A leucine on a helix of the target, a PepSY domain-containing protein from Bacteroidia, is the landmark of this site, with a second leucine beside it and polar and acidic residues nearby. All structures and binding outcomes here are computed predictions, and none has been measured.

Target sequence: MRKLIILILALIPFISSCKKDKEADSNMQIREIAWNSLTEQSKSTVIIDWKQAPVTESTYNQKSVYAVVFKTSDDALLGPITVYVDILTKEVLGQALRD

The starting design, a 94-residue minibinder: SMRELLEAVRDYVESEEYREALERMSPEEIAIAQKATIAFFAALLAALKREAKGMPPEEAAELIRMLKSTYRKASELSFEIKEEKKRRREAAQQ

The predicted pose of the binder on its target:
């Protein structure tokens, strides 16, 4: 019991200092590119802070992409908005079909 | 029938009556109507999915596409009219 508590307490400093600022900055750029690609109508449906949108790596049209997911007020009907950003060029390649 | 209901909803959303109703609303009233529209179409989708169990899969898919297409048209129109009304309000305040 006490050795487990000591181990947990020793991890707290690593957790606080293990933020990946550089990776977070890179994801912020990707989120901004994706966000700015949306129409004003689409932006109006998004219910999350775009600066917190999930970013994952995927494949789209045989290219490596970041997939940026925006939850919306109409997710129950259309699903979330997903924007694909080319990892290499940082260009928006398209969006997932929401149907 | 579900098809008749969905076609009637589509016909209303595509009608001048719907546009004119939105044009009589304030931007704040349209925002409330947008939330009500989401709830209404979500309830329609739930009802359609229940009835889909008793229809050909191709027909079910067609009706779901019609419902979602109709919702998109309603969402786009209400947004467009709401934003135009906001722009006119801002211009009048200058």
């Amino acid at each position: 019991m006490r050795k487990l508590i000591i181990l947990i307490l020793a991890l707290i400093p690593f957790i606080s200092s293990c933020k990946k600022d550089k990776e977070a900055d890179s994801n912020m750029q990707i989120r901004e590119i994706a966000w700015n690609s949306l129409t004003e109508q689409s932006k109006s449906t998004v219910i999350i802070d775009w600066k917190q949108a999930p970013v994952t790596e995927s494949t789209y049209n045989q290219k490596s992409v970041y997939a940026v997911v925006f939850k919306t007020s109409d997710d129950a009907l259309l699903g979330p908005i997903t924007v694909y950003v080319d990892i290499l060029t940082k260009e928006v390649l398209g969006q997932a079909l929401r149907d | 029938s579900m098809r008749e209901l969905l076609e009637a909803v589509r016909d209303y959303v595509e009608s001048e009556e719907y546009r004119e109703a939105l044009e009589r609303m304030s931007p704040e009233e349209i925002a409330i109507a947008q939330k009500a529209t989401i709830a209404f179409f979500a309830a329609l989708l739930a009802a359609l999915k229940r009835e889909a169990k008793g229809m050909p899969p191709e027909e079910a898919a067609e009706l779901i596409r019609m419902l979602k297409s109709t919702y998109r048209k309603a969402s786009e129109l209400s947004f467009e009219i709401k934003e135009e009304k906001k722009r006119r309000r801002e211009a009048a305040q200058q």

That leucine, target Leu77, lies against binder Phe41, Leu45 and Tyr71, while target Leu78 meets binder Lys68, Tyr71 and Arg72. Tyr71 also hydrogen-bonds to target Asp74, and Arg72 forms a salt bridge with target Asp99. Binder Ile38 rests on target Ser73 and Asp74, binder Ser75 hydrogen-bonds to target Gln41, and binder Phe79 covers target Glu40, Gln41 and Ser44. Every replacement is made in the binder, and each variant is compared with its parent, the best design so far.

If the parent acquires lysine 68 to valine, which way does predicted binding move?

Result: Downward, most likely. Lys68, on helix 4, lies against target Leu78, whereas valine only grazes Leu77 and Leu78. The short, branched side chain probably lacks the necessary reach, and the parent keeps lysine.

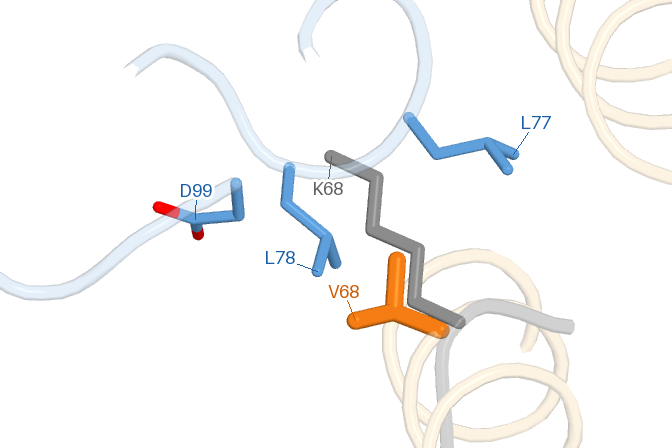
Lysine 68 to valine near target Leu77, Leu78 and Asp99, with the old side chain gray, the new one orange and target residues blue. Only one of the repeated predictions is pictured each time, with dashes for its possible hydrogen bonds; the text follows the consensus of the predictions, so the two can differ.

Would the arginine 72 to phenylalanine variant bind better or worse than the parent?

Result: Far worse, by prediction. Arg72, on helix 4, offers a hydrocarbon stem to target Leu78 and a positive tip to Asp99. Phenylalanine cannot supply the polar half of that arrangement, which may be why no reliable complex emerges. Arginine stays.

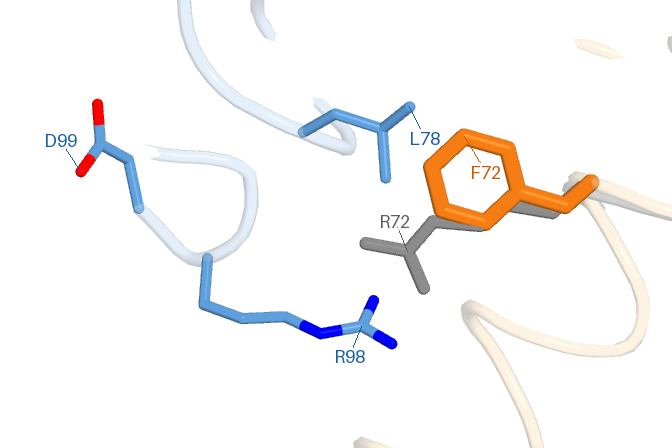
Arginine 72 to phenylalanine, with target Leu78, Arg98 and Asp99.

Do leucine 45 to glycine, tyrosine 71 to glycine and phenylalanine 79 to valine together bring stronger binding?

Result: No, predicted binding weakens sharply, and the parent stands. The glycines strip away side chains that cover target Leu77 and may loosen helices 3 and 4, while valine offers target Gln41 less surface. The variant cannot be placed with confidence, and no single replacement can be blamed.

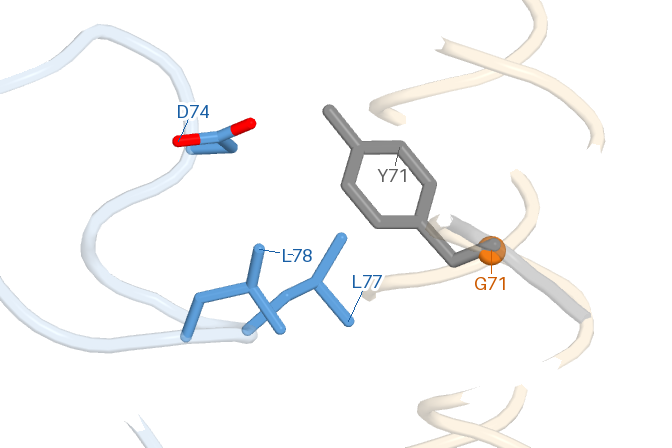
Tyrosine 71 to glycine, laid onto the parent's pose, with target Asp74, Leu77 and Leu78.

How should a variant with leucine 45 to phenylalanine, arginine 72 to alanine and phenylalanine 79 to glutamine rank against the parent?

Result: Far below it in predicted binding, so it is dropped. Its position on the target is uncertain. Crowding at target Leu77, loss of the salt bridge to Asp99 and altered packing around Gln41 could each contribute.

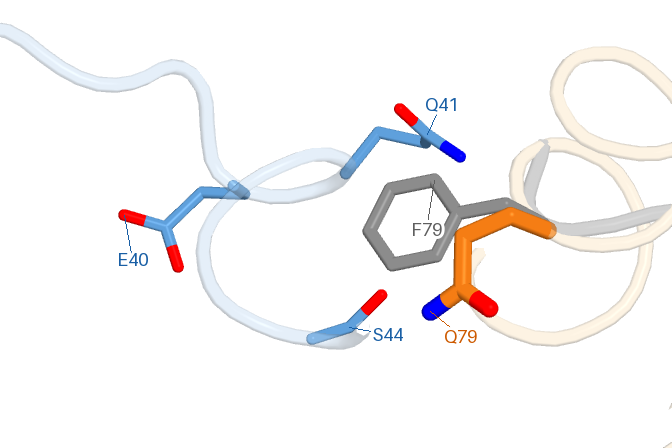
Phenylalanine 79 to glutamine, laid onto the parent's pose, with target Glu40, Gln41 and Ser44.

With glutamine 34 to phenylalanine, alanine 42 to leucine and phenylalanine 79 to glutamate, does the binder become less sticky toward the target?

Result: No, it is predicted to become much stickier, and this variant is the new parent. On helix 3, Phe34 lies against target Gln41 where glutamine had no lasting contact, and Leu42 presses on target Leu77, which alanine only brushed. On helix 4, Glu79 still meets target Gln41 but trades packing on Glu40 and Ser44 for packing and a hydrogen bond with Thr39.

Other contacts shift too. Binder Leu45 gains target Ala76, binder Lys68 moves from target Leu78 to Leu77, and binder Ile38 eases off target Asp74. Binder Arg72 now hydrogen-bonds to the backbone of target Arg98. Fuller packing and a better polar match plausibly explain the gain, though the credit belongs to the replacements as a set.

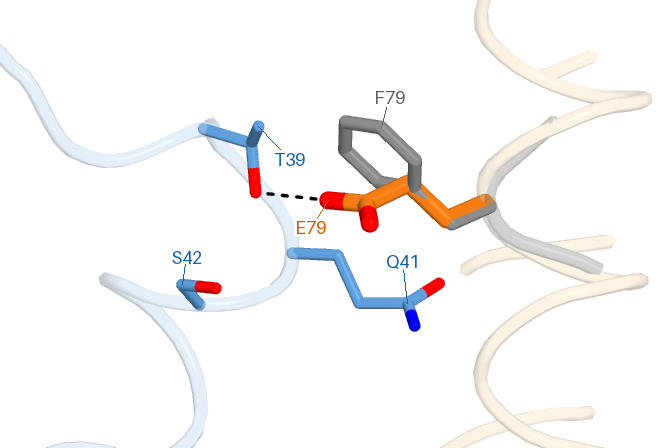
Phenylalanine 79 to glutamate, the old binder laid onto the new pose, with target Thr39, Gln41 and Ser42.

Would the binder bind better or worse after arginine 72 to isoleucine?

Result: Worse, according to the prediction. Isoleucine preserves contact with target Leu78 but cannot hydrogen-bond to the Arg98 backbone. Hydrophobic contact alone seems to do only part of the job, and arginine is retained.

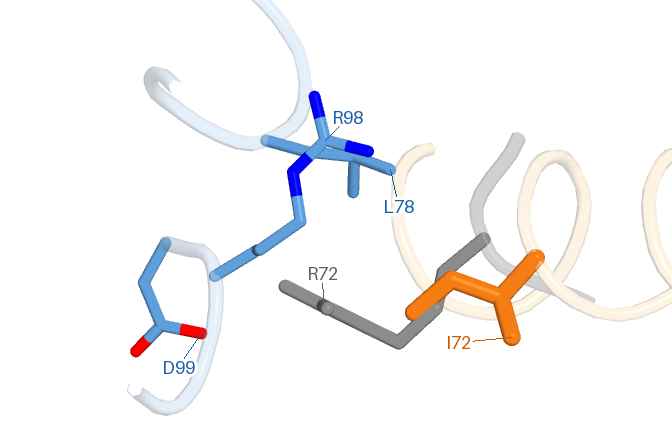
Arginine 72 to isoleucine, with target Leu78, Arg98 and Asp99.

If the parent acquires tyrosine 71 to asparagine, arginine 72 to isoleucine and serine 75 to histidine, which way does binding move?

Result: Steeply downward in the prediction, with no dependable bound arrangement, so the parent stands. Ile72 is already unfavorable alone. In addition, asparagine lacks the ring that covers target Leu77 and Leu78, and histidine may be too large for serine's place beside target Gln41.

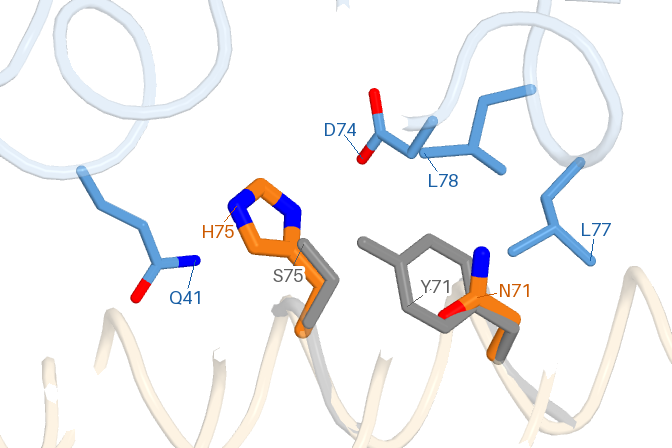
Tyrosine 71 to asparagine and serine 75 to histidine, laid onto the parent's pose, with target Gln41, Asp74, Leu77 and Leu78.

Would the lysine 68 to aspartate variant bind better or worse than the parent?

Result: Far worse, as modelled, and it has no clear placement. Lysine's long chain rests on target Leu77. Aspartate is short, like the earlier valine, and also puts a negative charge near the target's leucines, where shedding water is probably costly. Lysine stays.

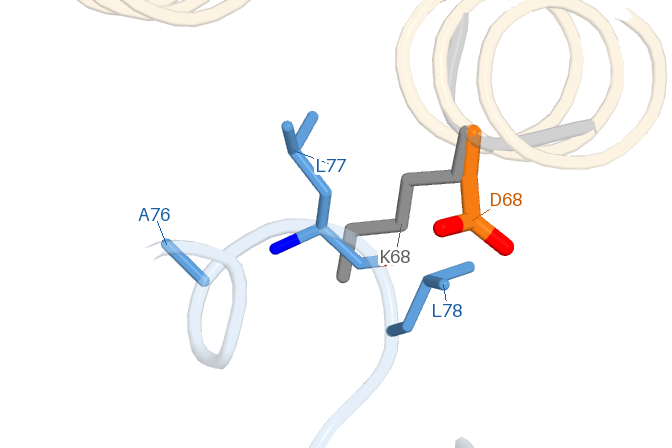
Lysine 68 to aspartate, laid onto the parent's pose, with target Ala76, Leu77 and Leu78.

Does lysine 86 to arginine bring stronger binding than the parent's?

Result: No, predicted binding matches the parent's. Either residue at this helix 4 position forms a salt bridge with target Glu40, so the positive groups appear interchangeable. The parent keeps lysine.

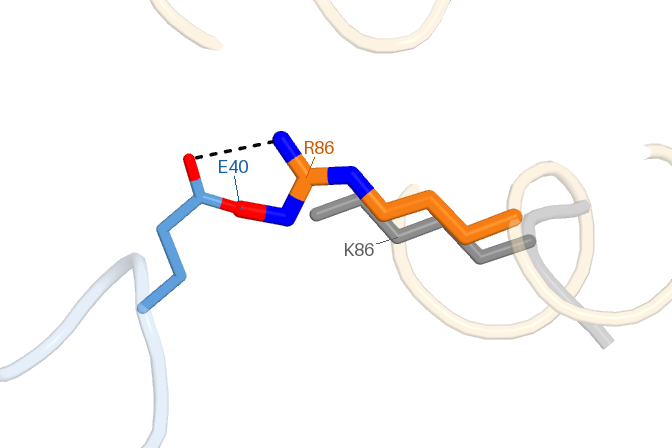
Lysine 86 to arginine, with target Glu40.

How should a variant with phenylalanine 34 to tyrosine, isoleucine 38 to leucine and lysine 82 to phenylalanine rank against the parent?

Result: Below it in computed binding, so it is set aside. Tyr34 keeps target Gln41 and adds a hydrogen bond to Asp74. Glancing contacts become closer ones as Leu38 settles on target Ser73 and Asp74 and Phe82 on target Glu40. Binder Ser78 also gains a hydrogen bond to target Gln41. These contacts do not explain the decline.

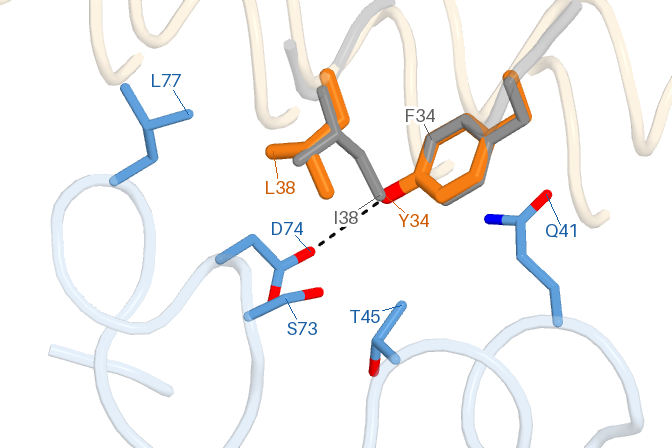
Isoleucine 38 to leucine and phenylalanine 34 to tyrosine, with target Gln41, Thr45, Ser73, Asp74 and Leu77.

With tyrosine 18 to phenylalanine, serine 78 to alanine and lysine 82 to tyrosine, does the binder become less sticky?

Result: No, it is predicted to be about equally sticky, and the parent stands. Position 18, on helix 2, has no lasting target contact, and position 78, on helix 4, only skims target Gln41 either way. Tyr82 leans on target Glu40, which loses both its salt bridge with binder Lys86 and its unfavorable closeness to binder Glu83. Gains and losses may cancel.

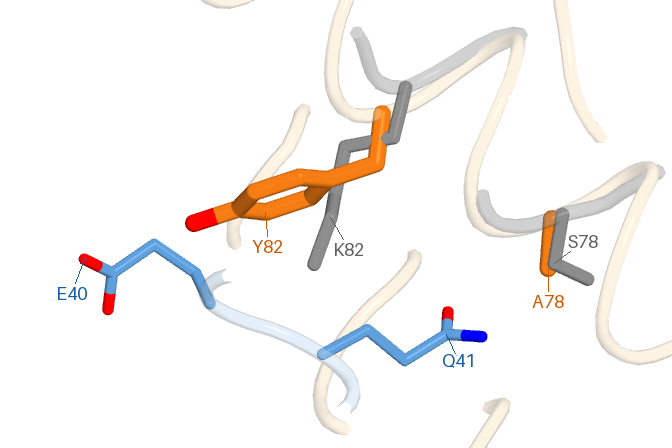
Lysine 82 to tyrosine and serine 78 to alanine, with target Glu40 and Gln41.

Would the binder bind better or worse after threonine 37 to isoleucine, serine 78 to isoleucine and alanine 92 to glutamate?

Result: Neither; binding is expected to be similar, and nothing is carried forward. Positions 37 and 92 do not engage the target. Ile78 adds packing on target Gln41, and binder Phe34 reaches target Thr45, but binder Ser75 loses a hydrogen bond to Gln41. Target Glu40 again parts from binder Glu83 and Lys86. The trade appears even.

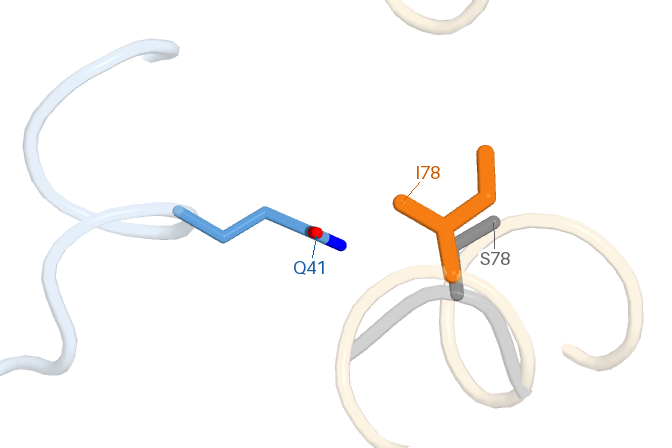
Serine 78 to isoleucine, with target Gln41.

If the parent acquires leucine 42 to phenylalanine, which way does predicted binding move?

Result: Far downward, and the complex is no longer well defined. Leu42 fits against target Leu77 among other binder side chains, where a larger, rigid ring probably has too little room. Leucine stays.

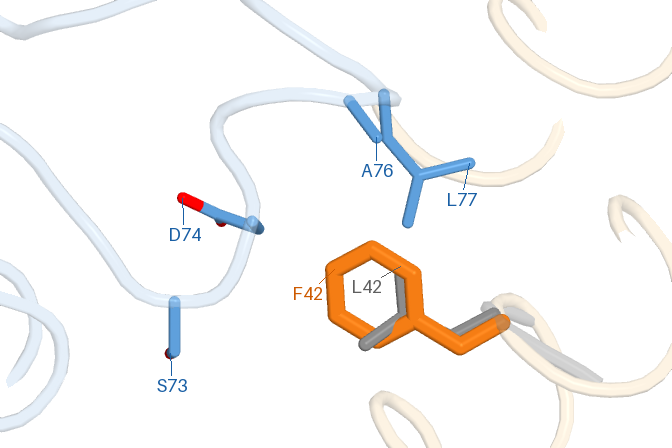
Leucine 42 to phenylalanine, laid onto the parent's pose, with target Ser73, Asp74, Ala76 and Leu77.

Would a variant with phenylalanine 34 to asparagine, arginine 72 to valine and lysine 86 to tyrosine bind better or worse than the parent?

Result: Much worse in the prediction, so it is discarded. It gives up the ring on target Gln41, the hydrogen-bond donor for Arg98 and the charge paired with Glu40. No trustworthy structure emerges, and the separate costs are unknown.

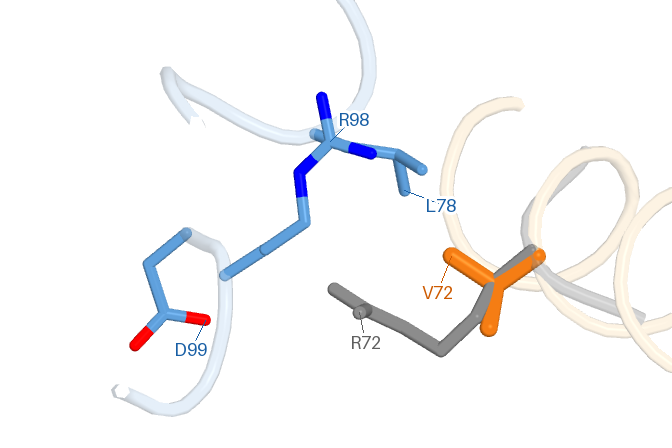
Arginine 72 to valine, laid onto the parent's pose, with target Leu78, Arg98 and Asp99.

Do serine 26 to asparagine, phenylalanine 34 to glutamine and leucine 42 to alanine bring stronger binding?

Result: No, modelled binding weakens greatly, with no settled placement, and the parent stands. Positions 34 and 42 revert to their starting residues while Glu79 remains. This suggests that their packing on target Gln41, Leu77 or both matters, although the loop replacement at 26 could also contribute.

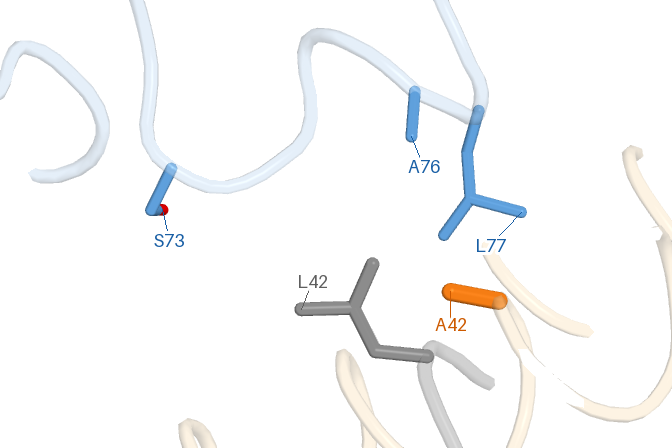
Leucine 42 to alanine, with target Ser73, Ala76 and Leu77.

How should the lysine 82 to tyrosine variant rank against the parent?

Result: Above it in predicted binding, and it becomes the parent. Lys82, on helix 4, hardly reaches target Glu40 and Gln41, whereas tyrosine lies against Glu40 and hydrogen-bonds to it. Binder Phe34 gains target Thr45, and binder Ser78 hydrogen-bonds to target Gln41. Glu40 loses its salt bridge with binder Lys86 but also escapes the like charge of binder Glu83.

The same tyrosine brings no predicted gain alongside Phe18 and Ala78. One possible reason is that alanine cannot make serine's hydrogen bond, though an effect of position 18 is not excluded.

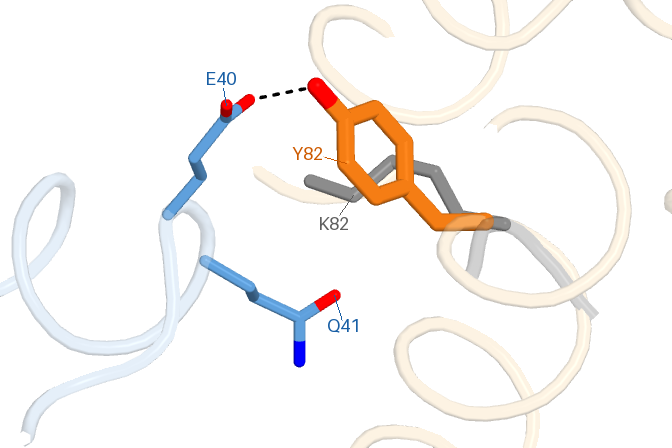
Lysine 82 to tyrosine, with target Glu40 and Gln41.

With tyrosine 71 to valine, does the binder become less sticky?

Result: Yes, it is predicted to be far less sticky, and it cannot be reliably positioned. Tyr71 spans target Asp74, Leu77 and Leu78 and hydrogen-bonds to Asp74. Valine is hydrophobic but lacks both the broad ring and the hydroxyl, so either loss may be responsible. Tyrosine stays.

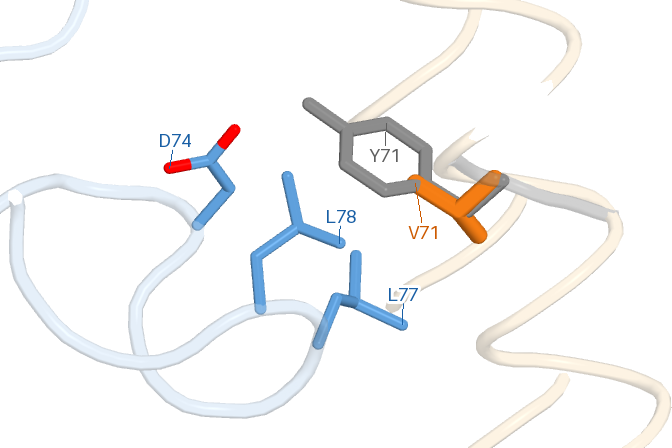
Tyrosine 71 to valine, laid onto the parent's pose, with target Asp74, Leu77 and Leu78.

Would the binder bind better or worse after phenylalanine 34 to glutamate?

Result: Far worse, as computed, and the parent stands. Packing on target Gln41 and Thr45 gives way to a negative charge near Asp74, and binder Ser75 loses its hydrogen bonds to Gln41. Repulsion and lost contact apparently outweigh the return of binder Ile38 to target Asp74 and of binder Lys86 to target Glu40.

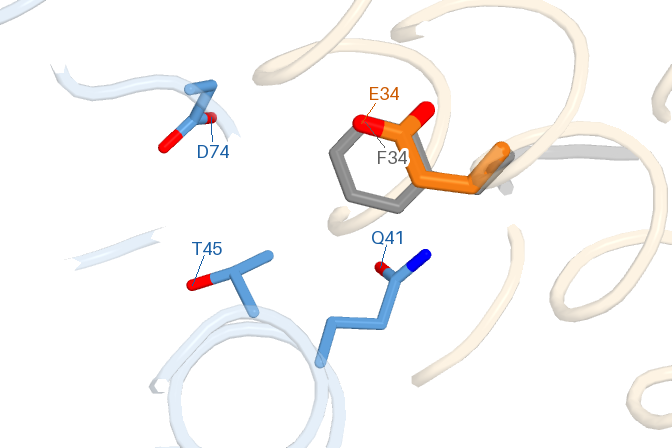
Phenylalanine 34 to glutamate, with target Gln41, Thr45 and Asp74.

The best design overall carries glutamine 34 to phenylalanine, alanine 42 to leucine, phenylalanine 79 to glutamate and lysine 82 to tyrosine. It is predicted to bind far better than the start, with a confidently modelled interface.

Final sequence: SMRELLEAVRDYVESEEYREALERMSPEEIAIAFKATIAFFLALLAALKREAKGMPPEEAAELIRMLKSTYRKASELSEEIYEEKKRRREAAQQ

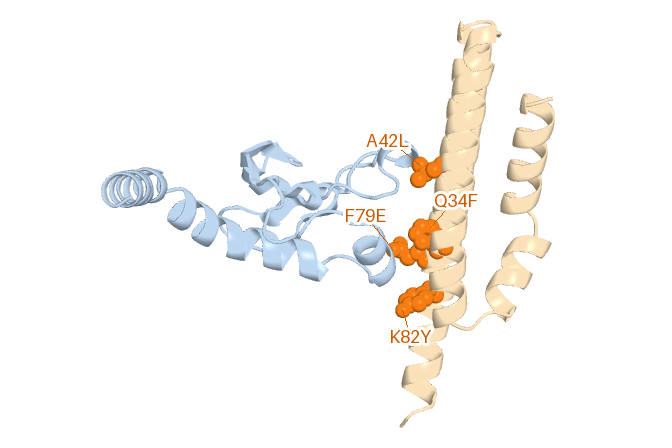
The final complex, with the target pale blue, the binder pale orange and side chains that differ from the start as orange spheres.

The predictions favor a binder that wraps target Leu77 and Leu78 in well-fitted nonpolar surface. That means leucine at binder position 42, a long side chain such as lysine at 68, and Phe41 and Leu45 alongside, though neither is tested alone. They also favor residues that combine packing with a hydrogen bond: binder Tyr71 toward target Asp74, Arg72 toward the target Arg98 backbone, and Tyr82 toward target Glu40. Around target Gln41 and Thr39, the preferred arrangement has binder Phe34 for packing and Ser75, Ser78 and Glu79 for hydrogen bonds, while position 86 accepts lysine or arginine.

The predictions disfavor short side chains at binder positions 68 and 71, purely nonpolar ones at 72, phenylalanine's bulk at 42, and negative charge at 34 or 68.